# Mutating a nanobody against a putative transcriptional regulator from Negativicutes

Let's begin with the surface this nanobody covers. The target is a putative transcriptional regulator from Negativicutes, and the site is built from two largely helical stretches and their adjoining loops. It offers a mixture of aliphatic side chains, polar side chains and exposed backbone.

Here is the target: MSTIGKQLLLLRESKGLSQNQLANISKVPQSAISEIESGKRKNPGIIYFQKLSIALGVTLLELTSADSPECLPETPKKRKNGACDFH

And here is the starting nanobody: EVQLVESGGGVVQPGGSLRLSCAASGFTISDLYMYWYRQAAGIERELIASIAIDGSIAYVDSVKGRFTISRDNSENTMYLQMNSLRAEDTGLYYCAALDPYSDSTDLYWGQGTLVTVSS

Here is the predicted structure of the unmutated complex.
């Protein structure tokens, strides 16, 4: 299961954006966003992730890193803006 | 209805600076995702900078360190400070906005302001 697809889904939803809205901002096809999030597209090109990260207002590292902490289940403290804080 | 009006474009020498403004009406800019795009002749508009509702900011690599996006909620205006300008930065600059809670998935667009970097 793709952790990058899960990270994209998490960030997009935390920003309150639909797949179509993100597609309109980023110029990445909505179908590609859907395939990445579902895990159907395991190796999307770096160009797509560059466009998606800018549209979401995050770094490419935040979007693509499988080793970065996502919102951890124990004690994530979400800020109003959707960023995850740790204690 | 959101309306966006860009200003501040002009002709500048390489290495120079310009500050673009995007004045919004019809909505409070702190409720919107806001973006700068640019379009050089013969290519599609490209997203170059973003400022999210939560204040998160991102830039395309070609402008990092040279361009700074900001907003002033009291003036309901977004800015793009462009420093160390190069000929490749020449183009039509658009501001755009998205209301994530709207029925529409479309962006609102300004009319664009022209930036020309030439010796």
């Amino acid at each position: 299961m793709s952790t990058i697809g899960k990270q994209l889904l998490l960030l997009r939803e935390s920003k309150g954006l639909s797949q179509n809205q993100l597609a309109n901002i980023s110029k990445v096809p909505q179908s590609a966003i859907s395939e990445i999030e579902s895990g159907k597209r395991k190796n999307p090109g770096i160009i797509y992730f560059q466009k998606l990260s800018i549209a979401l207002g995050v770094t490419l590292l935040e979007l693509t890193s499988a080793d970065s902490p996502e919102c951890l289940p124990e004690t994530p403290k979400k800020r109003k803006n959707g960023a995850c804080d740790f204690h | 209805e959101v309306q966006l009006v860009e200003s501040g474009g002009g002709v500048v020498q390489p290495g120079g600076s310009l500050r673009l403004s995007c004045a919004a009406s019809g909505f409070t800019i702190s409720d919107l995702y806001m973006y700068w795009y640019r379009q050089a002749a013969g290519i599609e508009r490209e997203l170059i900078a973003s400022i999210a509702i939560d204040g998160s900011i991102a830039y395309v690599d070609s402008v990092k360190g040279r361009f700074t996006i900001s907003r002033d909620n009291s003036e309901n205006t977004m800015y793009l400070q462009m420093n160390s300008l190069r000929a490749e930065d020449t183009g039509l600059y658009y501001c755009a906005a998205l209301d994530p809670y709207s029925d529409s998935t479309d962006l609102y667009w300004g009319q664009g302001t022209l930036v020309t970097v030439s010796s």

Every structure and binding outcome we discuss is a computational estimate, and none has been measured. Numbering runs sequentially along each chain and follows no antibody scheme.

At the outset, the binder's CDR1 places Y33 against target K15 and L17, and Y35 against target I25 and A55. In CDR2, D54 forms a salt bridge with target K15, while S50 and A58 meet target I54. The framework joins in: L47 and V60 also lie against I54, and Y37 hydrogen bonds to the backbone of target I25. From CDR3, L98, T105 and L107 cover the target helix carrying N20, Q21, N24 and I25. Each step mutates the binder, starting from the best design so far.

Step 1. If Y33R and D54I are tested together, the variant is predicted to come out far behind the starting design. Binder Y33 had rested on target K15 and L17 and hydrogen bonded to the K15 backbone, while binder D54 paired with that lysine's charge. The variant cannot be placed reliably, so we have no new contacts to read. Removing an acid and adding an arginine near a lysine plausibly turns attraction into repulsion, though we cannot separate the two mutations.

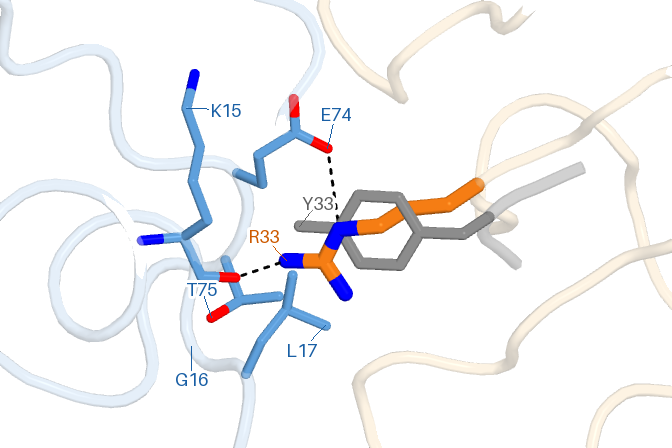
Y33R, with the old side chain in gray, the new one in orange, and target K15, G16, L17, E74 and T75 in blue. Only one of the repeated predictions is pictured each time, with dashes for its possible hydrogen bonds; the text goes by what most predictions agree on, which may be fewer bonds.

Step 2. What Y35L does to predicted binding, relative to the starting design, is reduce it. The leucine still touches target I25, but gives up the tyrosine's packing and backbone hydrogen bond at target A55. Binder Y33 takes over that bond and loses its own hold on target K15. My reading is that tyrosine's reach and hydroxyl let it bridge the two stretches of the site, which leucine cannot do.

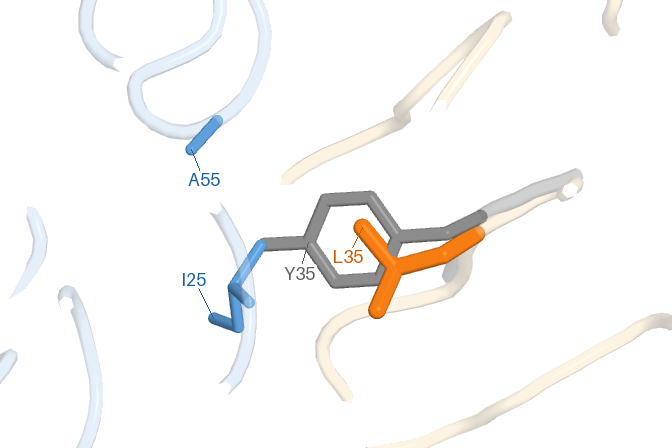
Y35L beside target I25 and A55.

Step 3. For the P100Q variant, in CDR3, predicted affinity falls. The proline only grazes target G16, L17 and Q21, and the glutamine finds no lasting contact. Elsewhere, binder S104 gains a backbone hydrogen bond to target Q21, and binder L107 slips off target N24. These contacts hardly explain the loss, and we stay with the starting design.

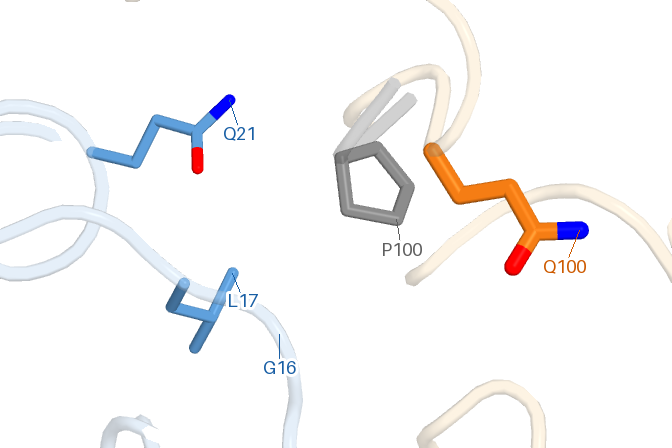
P100Q near target G16, L17 and Q21.

Step 4. Relative to the starting design, T105D with L107P is predicted to make the nanobody a better binder. In CDR3, D105 keeps the threonine's packing against target N20 and Q21 and its backbone bond to N24, but trades a side-chain bond to N24 for bonds to target S18 and N20. Binder P107 stays on target I25 and leaves N24, which now hydrogen bonds to binder D106. Aspartate accepts hydrogen bonds well and proline may steady the loop, so either could be responsible. We carry both forward.

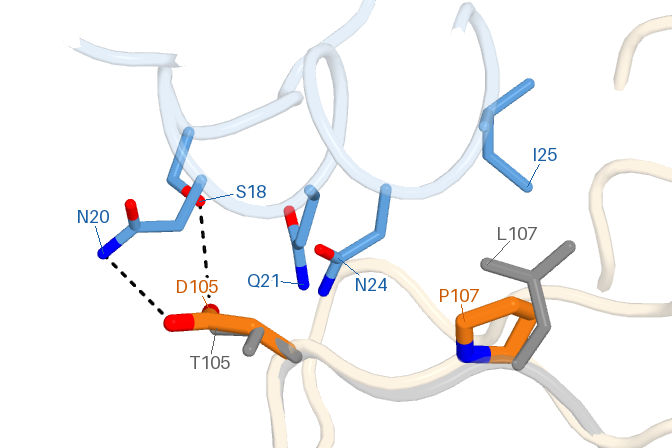
T105D and L107P with target S18, N20, Q21, N24 and I25.

Step 5. If we test I29V with D105N, the pair is expected to come out about level with the best design so far. Binder position 29, in CDR1, has no persistent target contact in either form. N105 loses the hydrogen bond to target N20 but retains the bond to S18, the packing and the backbone bond to N24. That suggests the negative charge at 105 is dispensable. Neither mutation is kept.

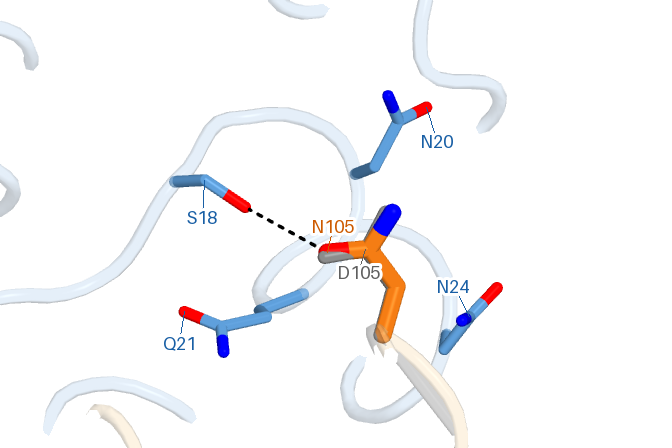
D105N with target S18, N20, Q21 and N24, the old binder laid onto the new pose.

Step 6. What I29V alone does to computed binding is essentially nothing. Valine is one carbon smaller than isoleucine, and neither engages the target, so the trim apparently goes unnoticed at the interface. We keep I29.

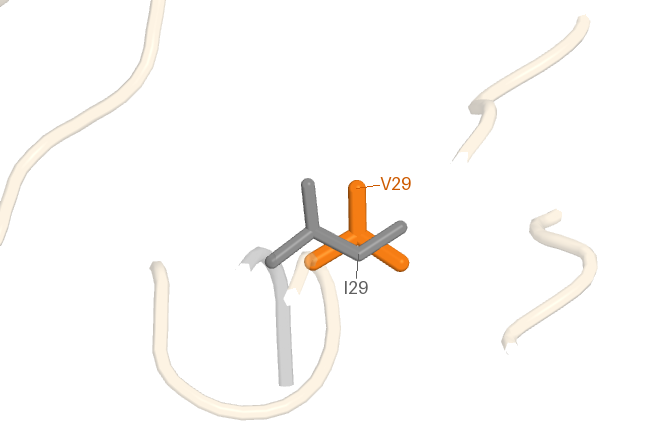
I29V, with no target residue close enough to draw.

Step 7. For the L98K variant, modelled affinity falls far below that of the best design so far. This CDR3 leucine lies against target Q21 and I25, and with lysine there, no trustworthy binding arrangement emerges. The likely problem is a charge in a packed spot, where it would have to shed water without an acidic partner on the target. L98 stays.

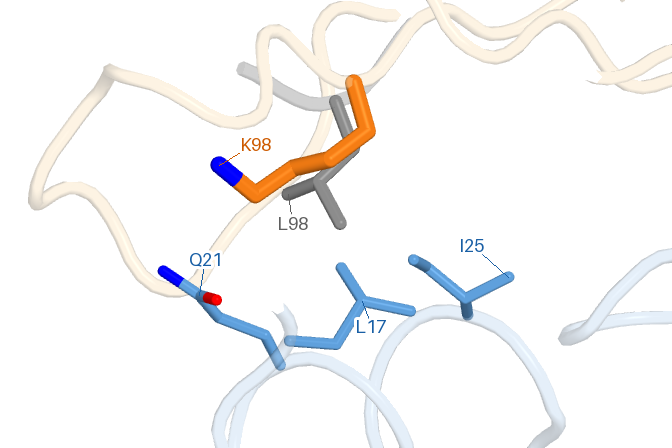
L98K among target L17, Q21 and I25.

Step 8. Relative to the best design so far, A52L makes the nanobody a better binder in the prediction. The CDR2 alanine had no stable contact, whereas leucine reaches target K15, L56 and G57. Nearby, binder S56 gains a hydrogen bond to K15 and contact with G57, and in CDR3 a backbone bond to target Q21 passes from P100 to S104. The larger nonpolar side chain appears to fill unused space, helped by the hydrocarbon stem that lysine offers for packing. We carry L52 forward.

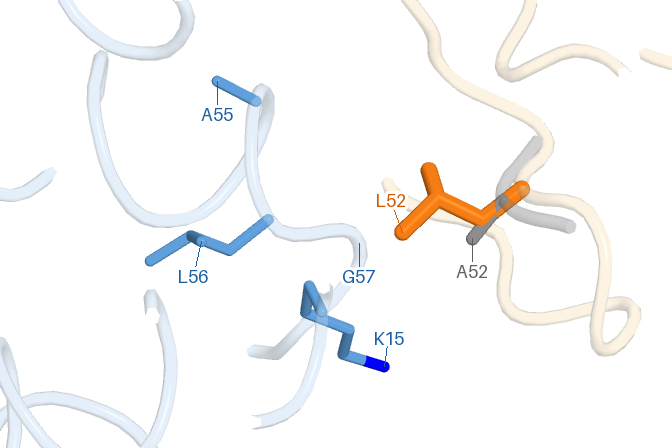
A52L with target K15, A55, L56 and G57.

Step 9. If Y35W and L52E are tested together, they are predicted to land far behind the best design so far. Binder Y35 had spanned target I25 and A55, and L52 had covered target K15, L56 and G57; now the complex is too uncertain to read. Tryptophan is bulkier and lacks the hydroxyl, while glutamate puts charge where leucine packed. Either could do the damage, and both are dropped.

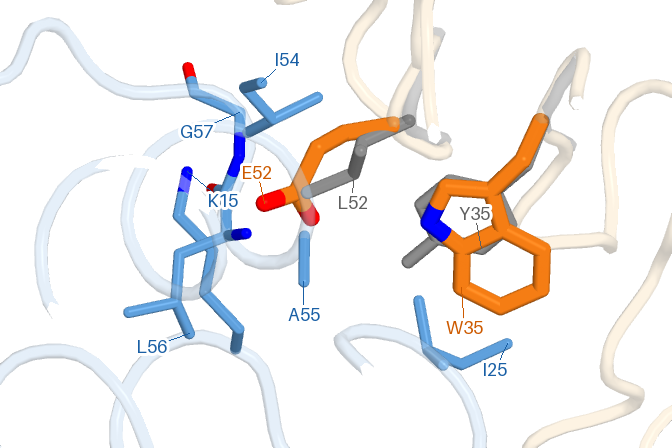
L52E and Y35W with target K15, I25, I54, A55, L56 and G57, the variant laid onto the earlier design's pose.

Step 10. What L98I with D105N does to predicted binding is next to nothing. Isoleucine meets target Q21 and I25 as leucine did, so another aliphatic shape seems acceptable. N105 keeps its packing on target N20 and backbone bond to N24 but loses the hydrogen bonds to S18 and N20, and binder P107 comes off target I25. Those losses appear to cost little. The best design so far is unchanged.

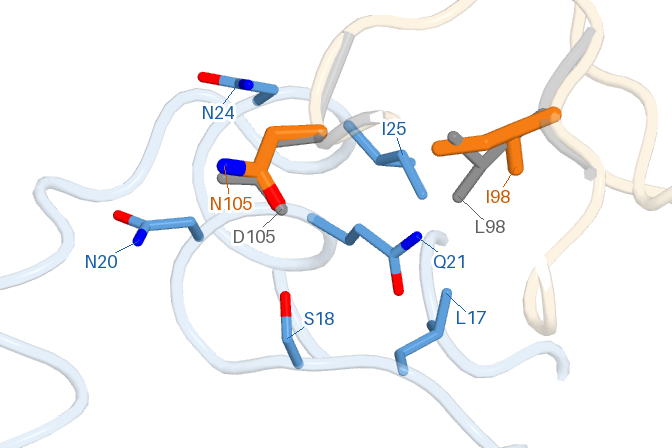
D105N and L98I with target L17, S18, N20, Q21, N24 and I25.

Step 11. For the variant carrying Y35V and L98N, expected affinity falls steeply. Both original residues press on target I25, and Y35 also bonds to the backbone of target A55. No dependable placement is found for the variant. A short valine and a polar asparagine probably strip away much of the nonpolar cover over I25, although their shares of the loss are unknown. We discard both.

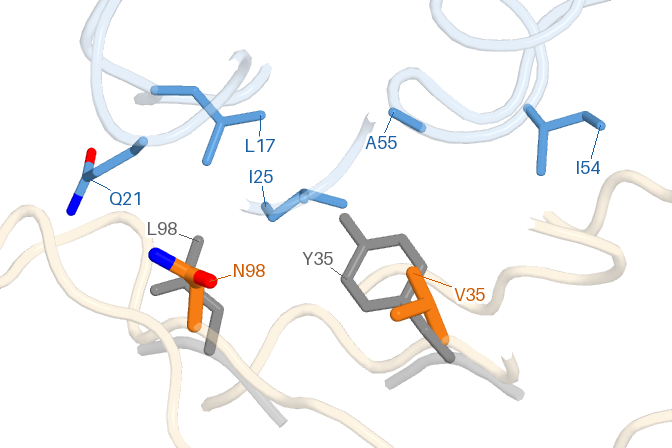
Y35V and L98N with target L17, Q21, I25, I54 and A55.

Step 12. Relative to the best design so far, P100L with D105G is predicted to give a roughly equivalent binder. Where proline only brushed the surface, L100 packs against target L17 and makes a backbone bond to Q21, which binder S104 gives up. G105 retains just the backbone bond to target N24. Perhaps the side chain at 105 matters little, or perhaps the leucine offsets its loss. Neither is adopted.

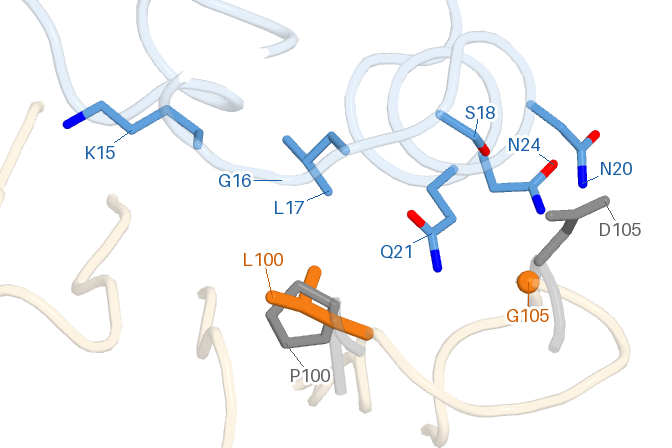
D105G and P100L with target K15, G16, L17, S18, N20, Q21 and N24.

Step 13. If L52E is tested with D105N, the computed result is far behind the best design so far. The variant has no credible docked structure, so we cannot follow the old contacts of L52 around target K15, or of D105 around target N20. D105N was tolerated in steps 5 and 10, so suspicion falls on L52E, though it is not tested alone. You might expect glutamate to pair with K15, but binder D54 already does, and a second acid may be costly to bury. We retain L52 and D105.

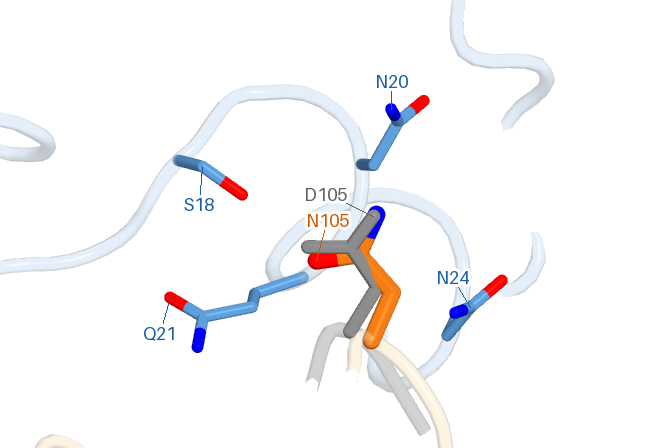
D105N with target S18, N20, Q21 and N24, the variant laid onto the earlier design's pose.

Step 14. What Y35L with P100N does to modelled binding is reduce it. N100 engages more than proline did, hydrogen bonding to the backbone of target G16 and, through its own backbone, to Q21. But L35 again holds target I25 while losing A55, binder S50 again loses its packing on target I54, and binder D105 lets go of target S18. The decline fits what Y35L did alone, leaving the effect of P100N unresolved. Neither is kept.

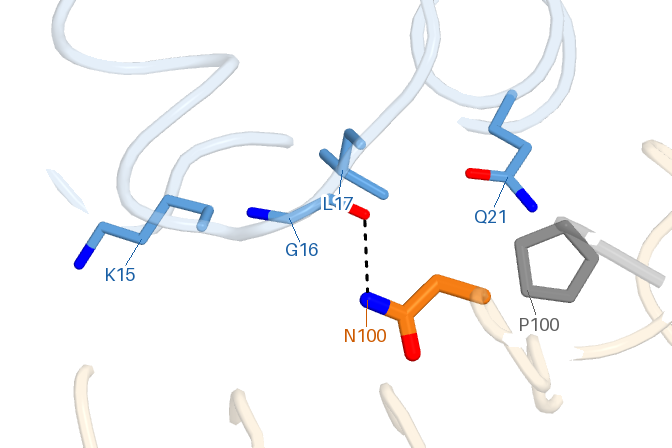
P100N near target K15, G16, L17 and Q21.

Step 15. For the variant with Y33H and D106E, predicted affinity rises over the best design so far. Histidine's smaller ring preserves the packing on target K15 and L17 and the bond to the K15 backbone, and E106 bonds to target N24 as aspartate did. The differences lie elsewhere: binder P100 settles against target G16 and gains a backbone bond to Q21, while binder W109 leaves target K27. A subtle reseating may be at work, but the contacts do not tell us which mutation helps. We carry both forward.

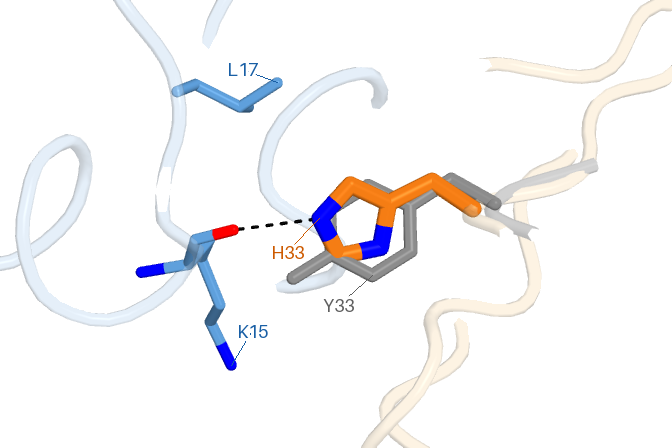
Y33H beside target K15 and L17.

Step 16. Relative to the best design so far, I57T is expected to leave the nanobody an about equivalent binder. Both side chains at this CDR2 position only skim target G57, which probably explains why the added polarity makes little difference. I57 stays.

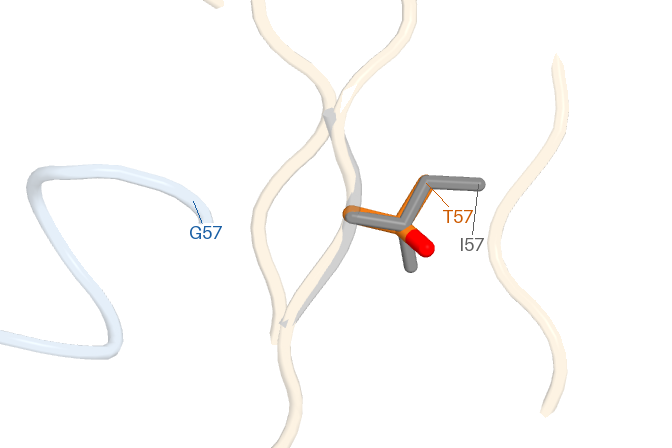
Binder mutation I57T beside target G57.

The best design overall comes from step 15 and carries Y33H, A52L, T105D, D106E and L107P. It is predicted to bind far better than the starting nanobody, and its interface is modelled with confidence.

Here is its sequence: EVQLVESGGGVVQPGGSLRLSCAASGFTISDLHMYWYRQAAGIERELIASILIDGSIAYVDSVKGRFTISRDNSENTMYLQMNSLRAEDTGLYYCAALDPYSDSDEPYWGQGTLVTVSS

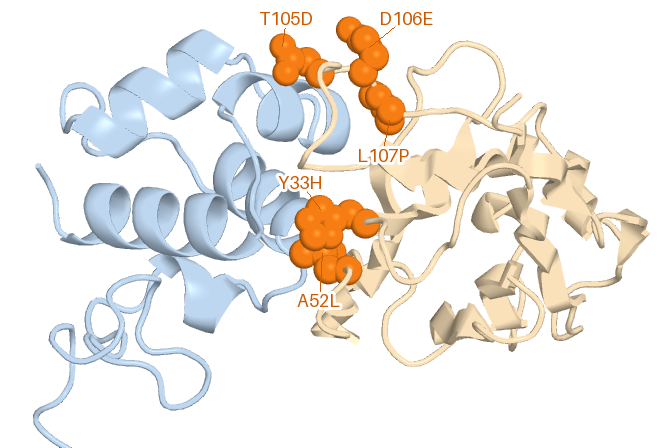
The whole final complex, with the target in pale blue, the binder in pale orange, and side chains that differ from the start as orange spheres.

So what does this target want from a binder? The predictions favor nonpolar cover over target I25, I54 and A55, combined with hydrogen bonds to their backbone. That means tyrosine at binder position 35 and an aliphatic residue, leucine or isoleucine, at 98. Binder Y37, L47, S50, A58 and V60 complete this surface, though no step tests them.

Around target K15, the favored arrangement has leucine at binder position 52, a hydrogen-bonding ring such as histidine or tyrosine at 33, and D54 and S56 as polar partners. Along target N20 to I25, it has binder D105, E106 and P107, each introduced alongside another mutation. Position 105 keeps its backbone bond to target N24 with quite different side chains, and positions 29 and 57 tolerate the substitutions tried.

Finally, the predictions argue against leucine at binder position 35, lysine at 98 and glutamine at 100. With less certainty, because they come in pairs, they also disfavor glutamate at 52, tryptophan or valine at 35, asparagine at 98, and arginine at 33 combined with loss of the acid at 54.